# A minibinder for a bacterial methyltransferase type 12 domain protein

The target is a bacterial methyltransferase type 12 domain-containing protein, possibly just one domain of it, and the binder is a helical protein of 76 residues. Every structure and outcome here is a computed view of the interface, with no laboratory measurement behind it.

Target sequence: MRLPGMLRPTAERHFHSIFYLRHNARRQEHLATLGLDLGNKSVLEVGAGIGDHTQFFLDRGCKVLCTEPRGENLDVIRQRFGSNPNVTVDHLDLDGDLPAEAHQYDVVYCYGVLYHLSRPAEALAWMCDRAVDLLLLETCVSYSGEDEPFLVSERASSPSQAITGTGCRPSRVWVMNRLREKMPHVYVTATQPRHRQFPLDWRANGPIASTGLARAVFVASRAPLNLPTLVEELPMVQRRC

Starting design: MSEKEKALWELMLRLIKIVDNARKKGLSKKETASLLRKELKRFMKEHGTYEYLKEMAENFDDSEIVDMAYALKRRM

Structure prediction before any mutation:
């Protein structure tokens, strides 16, 4: 029950917690501006971490299957939402065995997950097959204009790293093309979240940012979406939402 | 405690002191945020760039950076 050395969190953990919460808030702010119909939907949340995104959908009347590959994170999610009838919590590893016959959801939500995967194309295809209406996807990407997933190694000792030790930095082109293999209407957002990890100028620098992460948001839909916030062609310059 | 952790702990205490002093002096949120950004930039110039500190200094608005300092204080 009580652990020796269960001490005050480090200064770094305090700073990082504040940084992460703001990062999440900016992504949710952006999602809220897109004009998507997200009310009263069934949602598959992939890679929920400790469940910081789940409330966004609950506030909109959704029923959420909240999934995560790490057991310690699942424990936190269950403590947070265990008595909530609109949340189901389950294990899901997108690099694991993915069942061909699995339940479908109105919305599949996958933010900050894809770039940690060693088999991102299979994961995308599987998630598209789960989506009745929408797949909402955010990932780190390269600046490359090539149709490439760019597999990379990740340190296994970091809790935010890929479980297999291998992740990716796909190009925006690669993501769009993989989604188009499964979904009839694929968009990138015209705006970016108000966060530095979401660049505004894709013309800058080499295929992988030399000093930091670059992220993009994608929406794949079964029906056409006529929204000014969504575009079918990759913008080279964007604005904040 | 590592040298990195000692430096970050000192930074945390300095940020808290900045907001305490600013409140005592009746400084505006904008003035307080400017002092906090200056301290973050000074720290990174001396100790190297940290992604989360750079984000705080460059991309938090005045309310967010002041709230960050109060959040650090509450965790003490």
């Amino acid at each position: 029950m009580r652990l020796p050395g269960m001490l005050r969190p480090t200064a770094e953990r305090h700073f990082h917690s504040i940084f992460y919460l703001r990062h999440n808030a900016r992504r949710q702010e952006h999602l809220a501006t897109l004009g998507l119909d997200l009310g009263n939907k069934s949602v598959l949340e992939v890679g929920a971490g400790i469940g910081d995104h789940t409330q966004f959908f609950l506030d909109r009347g959704c029923k959420v299957l909240c999934t995560e590959p790490r057991g310690e994170n699942l424990d936190v999610i269950r403590q947070r939402f265990g008595s909530n009838p609109n949340v189901t919590v389950d294990h899901l590893d997108l690099d694991g065995d993915l069942p061909a016959e699995a339940h479908q959801y109105d919305v599949v939500y996958c933010y900050g997950v894809l770039y940690h995967l060693s088999r991102p194309a299979e994961a995308l295809a599987w998630m598209c097959d789960r989506a009745v209406d929408l797949l909402l996807l955010e990932t780190c990407v390269s600046y490359s204009g090539e149709d490439e997933p760019f597999l990379v190694s990740e340190r296994a000792s970091s809790p935010s790293q890929a479980i297999t030790g291998t992740g990716c930095r796909p190009s925006r082109v690669w993501v769009m093309n993989r989604l188009r293999e499964k979904m009839p209407h694929v968009y990138v957002t015209a705006t970016q979240p108000r966060h530095r990890q979401f660049p505004l100028d894709w013309r800058a620098n080499g295929p992988i940012a030399s000093t930091g992460l670059a992220r993009a948001v994608f929406v794949a839909s079964r029906a056409p979406l006529n929204l000014p916030t969504l575009v079918e062609e990759l913008p080279m310059v964007q604005r904040r939402c | 405690m590592s040298e990195k952790e000692k430096a970050l702990w000192e930074l945390m205490l300095r940020l808290i002191k900045i907001v305490d002093n600013a409140r005592k002096k009746g400084l505006s949120k904008k003035e307080t945020a400017s002092l906090l950004r200056k301290e973050l930039k000074r720290f990174m110039k001396e100790h190297g760039t940290y992604e989360y500190l750079k984000e705080m200094a460059e991309n938090f608005d005045d309310s967010e950076i002041v709230d960050m300092a109060y959040a650090l204080k509450r965790r003490m």

The starting design sits against a helix near the target's N-terminus. Binder residues Leu8, Leu11, Met12 and Leu15 from helix 1, Tyr52, Leu53 and Met56 from helix 3, and Leu72 from helix 4 gather around the target's Phe15, with further packing on its Ile18 and Phe19. At one end, the binder's Lys4 pairs with target Glu12. At the other, its Glu55, Asp61 and Glu64 meet target Arg22 and Arg26, and helix 3 runs past the loop bearing target Arg196.

Each design is made from the best one so far, called the template, and is compared with it.

## Facing the target's Arg196 and Ile18

Together, K54I and A71E seem to help predicted binding. Binder Lys54, in helix 3, holds a positive charge near target Arg196, whereas isoleucine packs on that arginine without the likely repulsion. In helix 4, Glu71 rests on target Ile18 as the alanine does, and elsewhere binder Glu51 gains a hydrogen bond to target Gln197. Charge relief is a plausible explanation, but neither substitution is tested alone. Both carry forward into the new template.

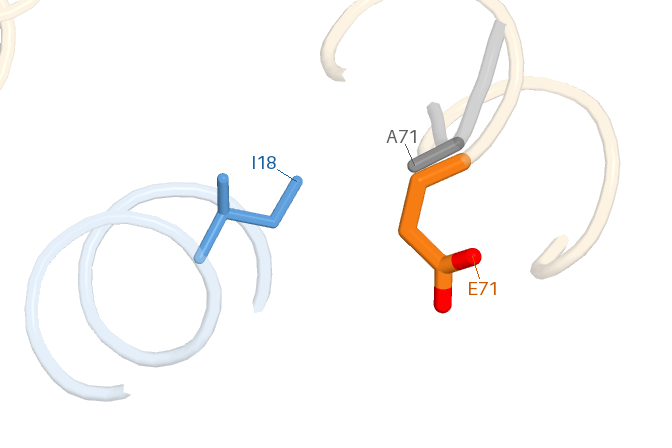
A71E beside target Ile18, with the old side chain gray, the new one orange and target residues blue. These views use one predicted model apiece and draw its polar contacts as dashes; the description keeps to bonds found in a majority of the models.

## Around the target's Glu12 and Phe15

L8V is predicted to be very unfavorable for binding. The template's Leu8, in helix 1, lies against target Glu12 and Phe15, but with valine the binder has no reliable placement. The shorter side chain may fail to reach across to them.

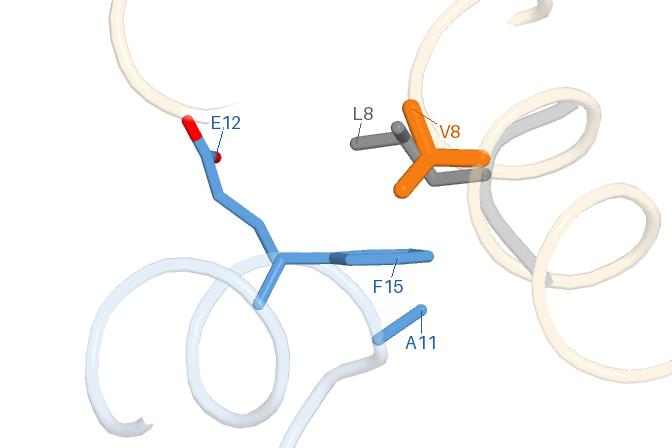
L8V laid onto the earlier pose, with target Ala11, Glu12 and Phe15.

The design with L8F and E55K is expected to bind far more weakly than the template, and its position on the target is uncertain. A rigid ring replaces the leucine next to target Phe15. In helix 3, lysine replaces a glutamate that packs on target Phe19 and His195 and forms a salt bridge with Arg22. Crowding, charge repulsion or both could be responsible.

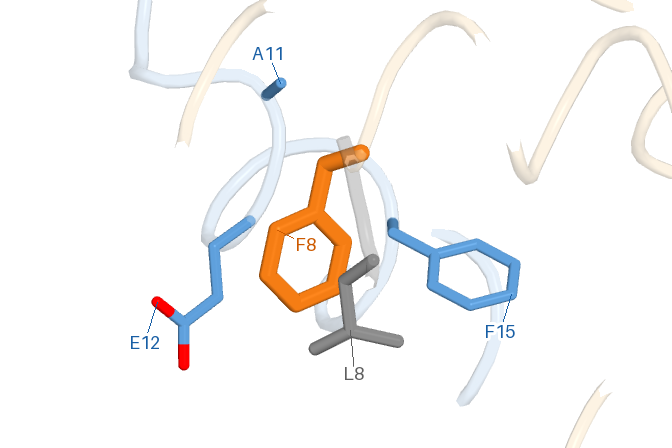
L8F with target Ala11, Glu12 and Phe15.

The L8I change seems to hurt predicted binding badly, again leaving no dependable pose. Isoleucine matches leucine in size and hydrophobicity but, like valine, branches next to the backbone. This suggests that packing on target Glu12 and Phe15 depends on leucine's particular shape.

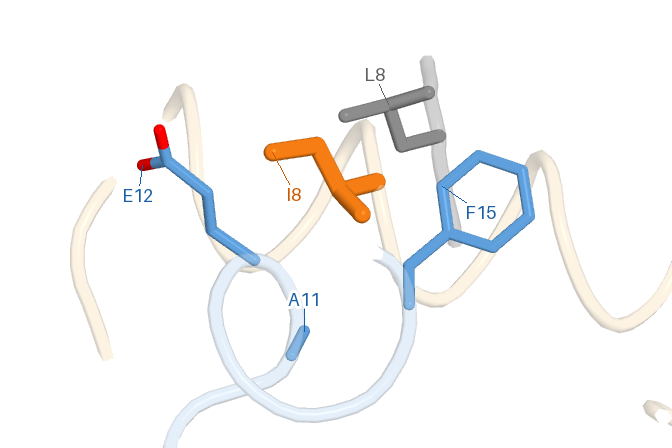
L8I with target Ala11, Glu12 and Phe15.

K4Y with L72S is strongly unfavorable for modelled binding, and no convincing complex emerges. Tyrosine cannot replace the salt bridge from binder Lys4 to target Glu12. Serine is small and polar where Leu72, in helix 4, covers target Phe15 and Ile18. Either loss could matter, and this design does not separate them.

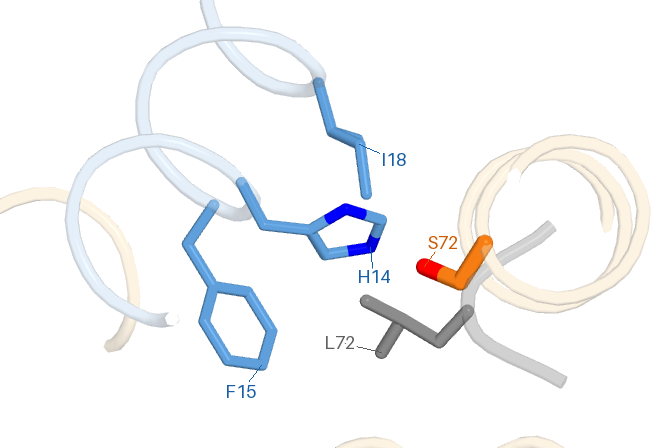
L72S with target His14, Phe15 and Ile18.

Predicted binding of the L11K design is far weaker than the template's. Leu11 in helix 1 is part of the nonpolar pocket for target Phe15, and with lysine the binder finds no settled position. A charge is probably costly among these hydrophobic side chains.

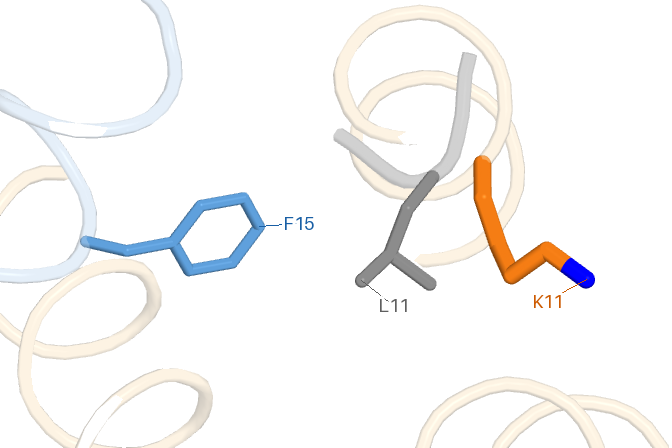
L11K laid onto the earlier pose, with target Phe15.

## Along the sides of the target helix

The R75N change seems to do little to predicted binding. Arg75, at the end of binder helix 4, packs on target His14 and hydrogen bonds to Ser17. Asparagine only grazes His14, while binder Phe60 picks up packing on target Ile18. The Ser17 bond appears dispensable, though the template keeps its arginine.

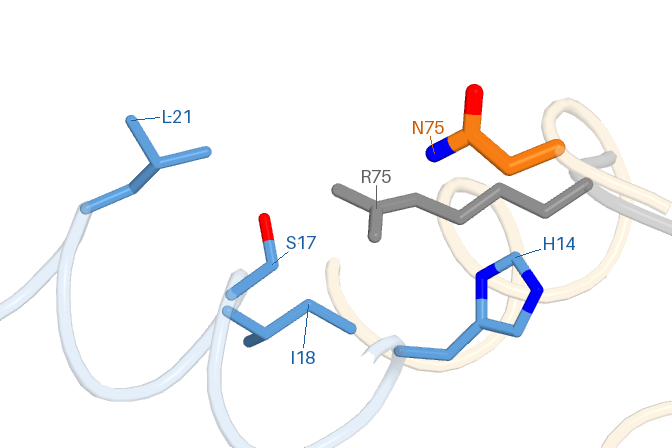
R75N with target His14, Ser17, Ile18 and Leu21.

F60D is unfavorable for predicted binding. Phe60, in the binder loop after helix 3, lies against target Arg22. Aspartate might seem a natural partner for an arginine, yet it makes no lasting contact with the target. Binder Met68 now touches Arg22, but Glu51 loses its bond to target Gln197, Tyr52 leaves target Phe19, and Met56 leaves target Ile18. The ring may help hold the surrounding interface in place.

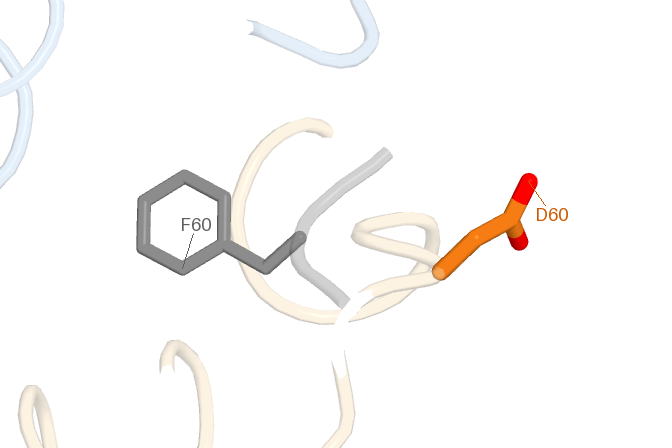
F60D, with the old binder laid onto the new pose and no target residue close enough to draw.

The design combining K4F and L8H is expected to bind more weakly than the template and cannot be placed with confidence. Phenylalanine removes the charge that pairs with target Glu12, and histidine puts a polar ring where leucine packs on Glu12 and Phe15. The result fits a preference for Leu8, although the two effects cannot be told apart.

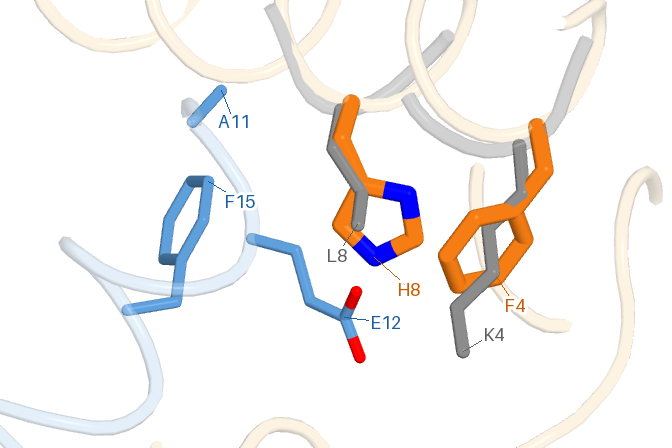
L8H and K4F with target Ala11, Glu12 and Phe15.

The E64K change seems to do great harm to predicted binding. Glu64 in binder helix 4 packs on target Arg22 and forms salt bridges with both Arg22 and Arg26. With lysine there is no trustworthy pose, probably because attraction to these arginines turns into repulsion.

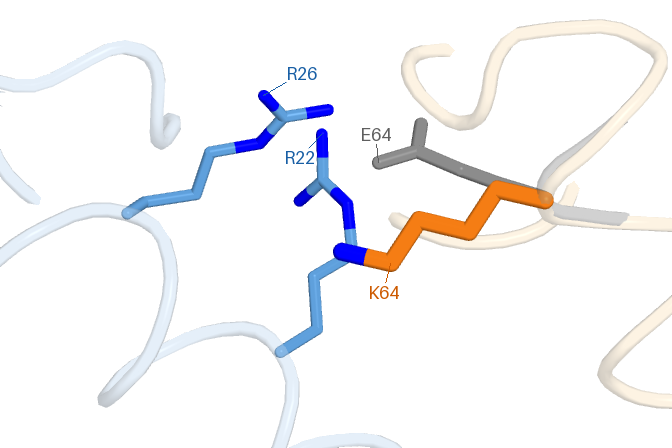
E64K laid onto the earlier pose, with target Arg22 and Arg26.

R75M is neutral for modelled binding and is not adopted. Methionine keeps the packing on target His14 and reaches Ile18, but gives up the hydrogen bond to Ser17. Binder Phe60 again gains contact with Ile18. As with asparagine, the position appears to manage without a positive charge.

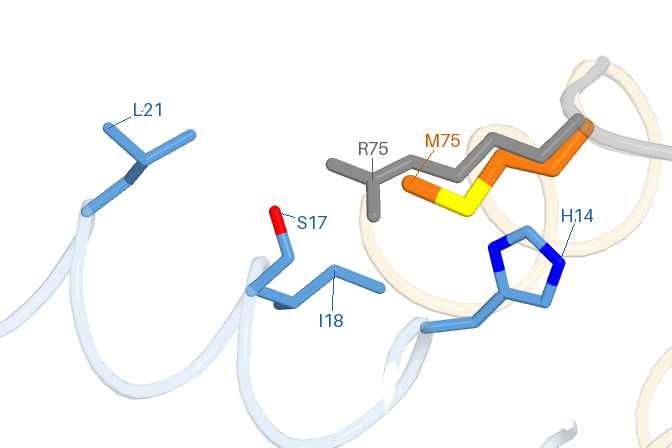
R75M with target His14, Ser17, Ile18 and Leu21.

With E51Q and Y52L, predicted binding is weaker than the template's, and the binding mode is unclear. In helix 3, Glu51 hydrogen bonds to target Gln197, while Tyr52 hydrogen bonds to target Glu12 and packs on Glu12, Phe15 and Phe19. Glutamine can still form hydrogen bonds, whereas leucine lacks both ring and hydroxyl. Losing the tyrosine is thus the likelier cause, but it is not isolated.

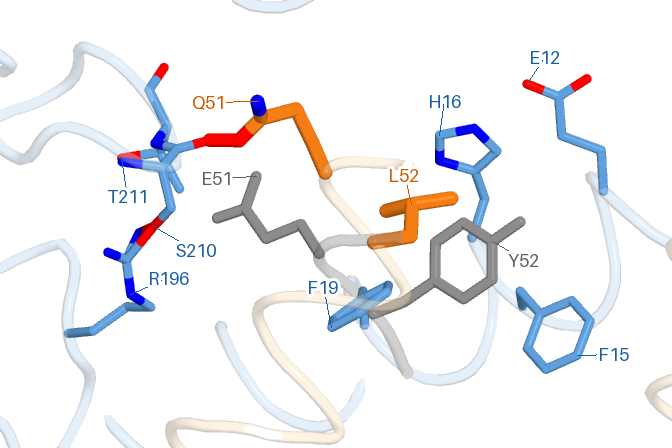
Y52L and E51Q with target Glu12, Phe15, His16, Phe19, Arg196, Ser210 and Thr211.

The R75Y change seems to hurt predicted binding severely. In place of the arginine's contacts with target His14 and Ser17, there is no credible pose at all. Asparagine and methionine also lack the charge and the Ser17 bond, so those losses are a poor explanation. A broad, rigid ring may simply not fit here.

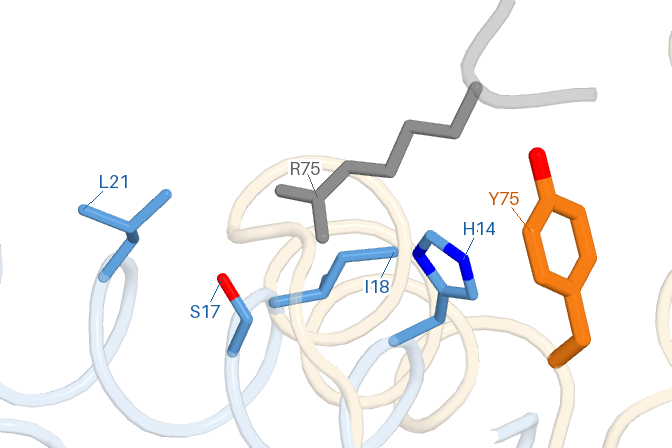
R75Y laid onto the earlier pose, with target His14, Ser17, Ile18 and Leu21.

L11I is predicted to be neutral for binding, and the template retains leucine. Isoleucine packs on target Phe15 just as leucine does. Taken with the lysine result, this suggests that binder position 11 needs hydrophobicity but is less particular about shape than position 8.

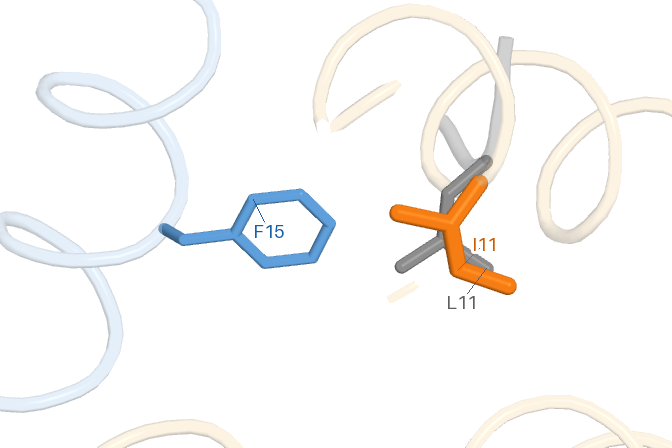
L11I with target Phe15.

## Between the target's Arg22 and its His195–Gln197 loop

The E55R design is expected to bind far more weakly than the template, with no well-defined position on the target. Binder Glu55 packs on target Phe19 and His195 and pairs with Arg22. Arginine brings bulk and positive charge near both Arg22 and Arg196, which is consistent with the earlier design containing E55K.

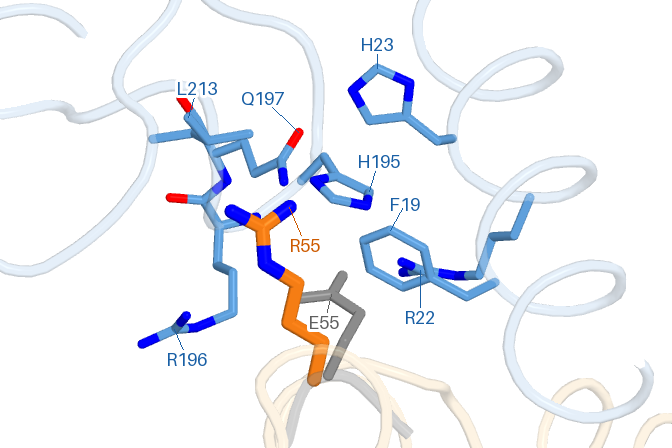
E55R laid onto the earlier pose, with target Phe19, Arg22, His23, His195, Arg196, Gln197 and Leu213.

The N59D change seems to help predicted binding. At the end of binder helix 3, Asn59 makes a backbone hydrogen bond with target Arg22. Aspartate keeps that bond, packs on target Arg196 and forms a salt bridge with it. The likely benefit is a complementary charge with almost no change in shape. This design becomes the template.

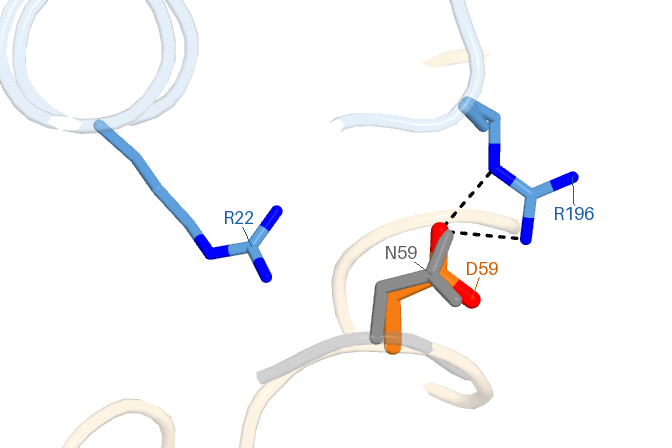
N59D with target Arg22 and Arg196.

E55W is highly unfavorable for predicted binding. In this template, binder Glu55 packs on target Phe19 and His195, hydrogen bonds to His195 and pairs with Arg22. Tryptophan packs on Phe19, Arg196 and Gln197 but makes neither polar interaction. Binder Glu51 also loses its bond to target Gln197, and Leu72 loses contact with target His14. The large ring's packing apparently cannot make up for the missing acid.

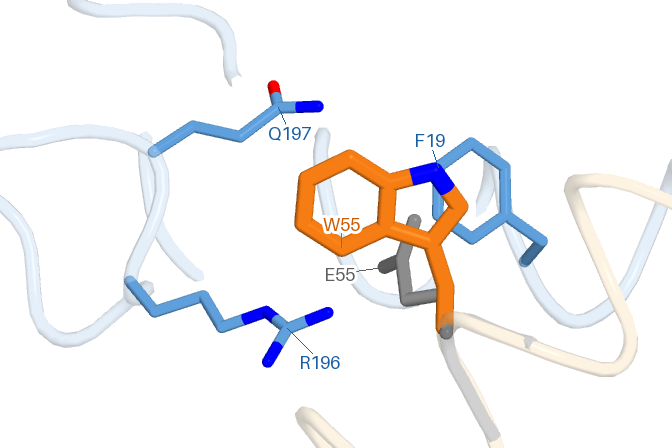
E55W, with the old binder laid onto the new pose, beside target Phe19, Arg196 and Gln197.

The E55D design is predicted to bind more strongly than the template. Aspartate keeps the packing on target Phe19 and the hydrogen bond to His195, but its salt bridge goes to Arg196 instead of Arg22. Binder Ile54 regains packing on Arg196 and Asp59 gains it on His195, while binder Glu58 loses a salt bridge with Arg196. The shorter acid may let helix 3 settle more snugly against the target loop. The substitution is kept.

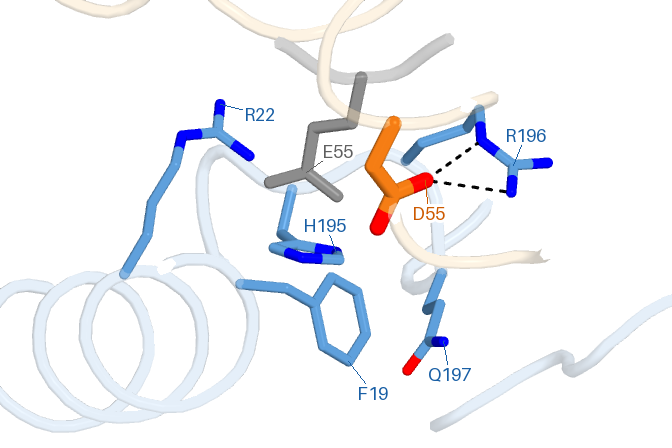
E55D with target Phe19, Arg22, His195, Arg196 and Gln197.

## The assembled interface

The best design overall carries K54I, E55D, N59D and A71E. Its predicted binding is far better than that of the starting design, and its modelled interface is confident.

Final design: MSEKEKALWELMLRLIKIVDNARKKGLSKKETASLLRKELKRFMKEHGTYEYLIDMAEDFDDSEIVDMAYELKRRM

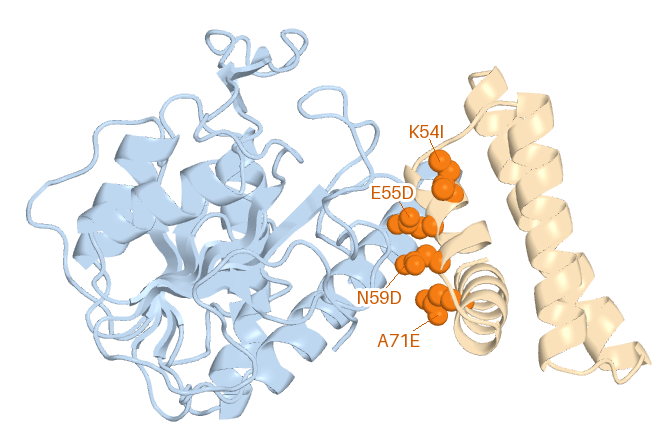
The whole final complex, with the target pale blue, the binder pale orange and side chains that differ from the start as orange spheres.

## What this target wants

The predictions favor a close-fitting hydrophobic pocket around the target's Phe15, extending to Ile18 and Phe19. Binder position 8 prefers leucine even over valine or isoleucine, while position 11 accepts leucine or isoleucine but not lysine. Phe60 is worth keeping against target Arg22. Lys4, Tyr52 and Leu72 are also sensible to retain, although each is changed only alongside another substitution. Met12, Leu15, Leu53 and Met56 complete the pocket and remain untested.

Toward the target's Arg22, Arg26 and Arg196, the predictions favor acidic side chains: aspartate at binder positions 55 and 59 and glutamate at 64. In the best design, binder Glu51 also pairs with Arg196, and Ile54 packs on it. The case for Ile54 and Glu71 rests on their joint result.

Binder position 75 tolerates arginine, asparagine or methionine. The predictions argue against tyrosine there, tryptophan at 55, aspartate at 60, and positive charge at 55 or 64, where the binder faces the target's arginines.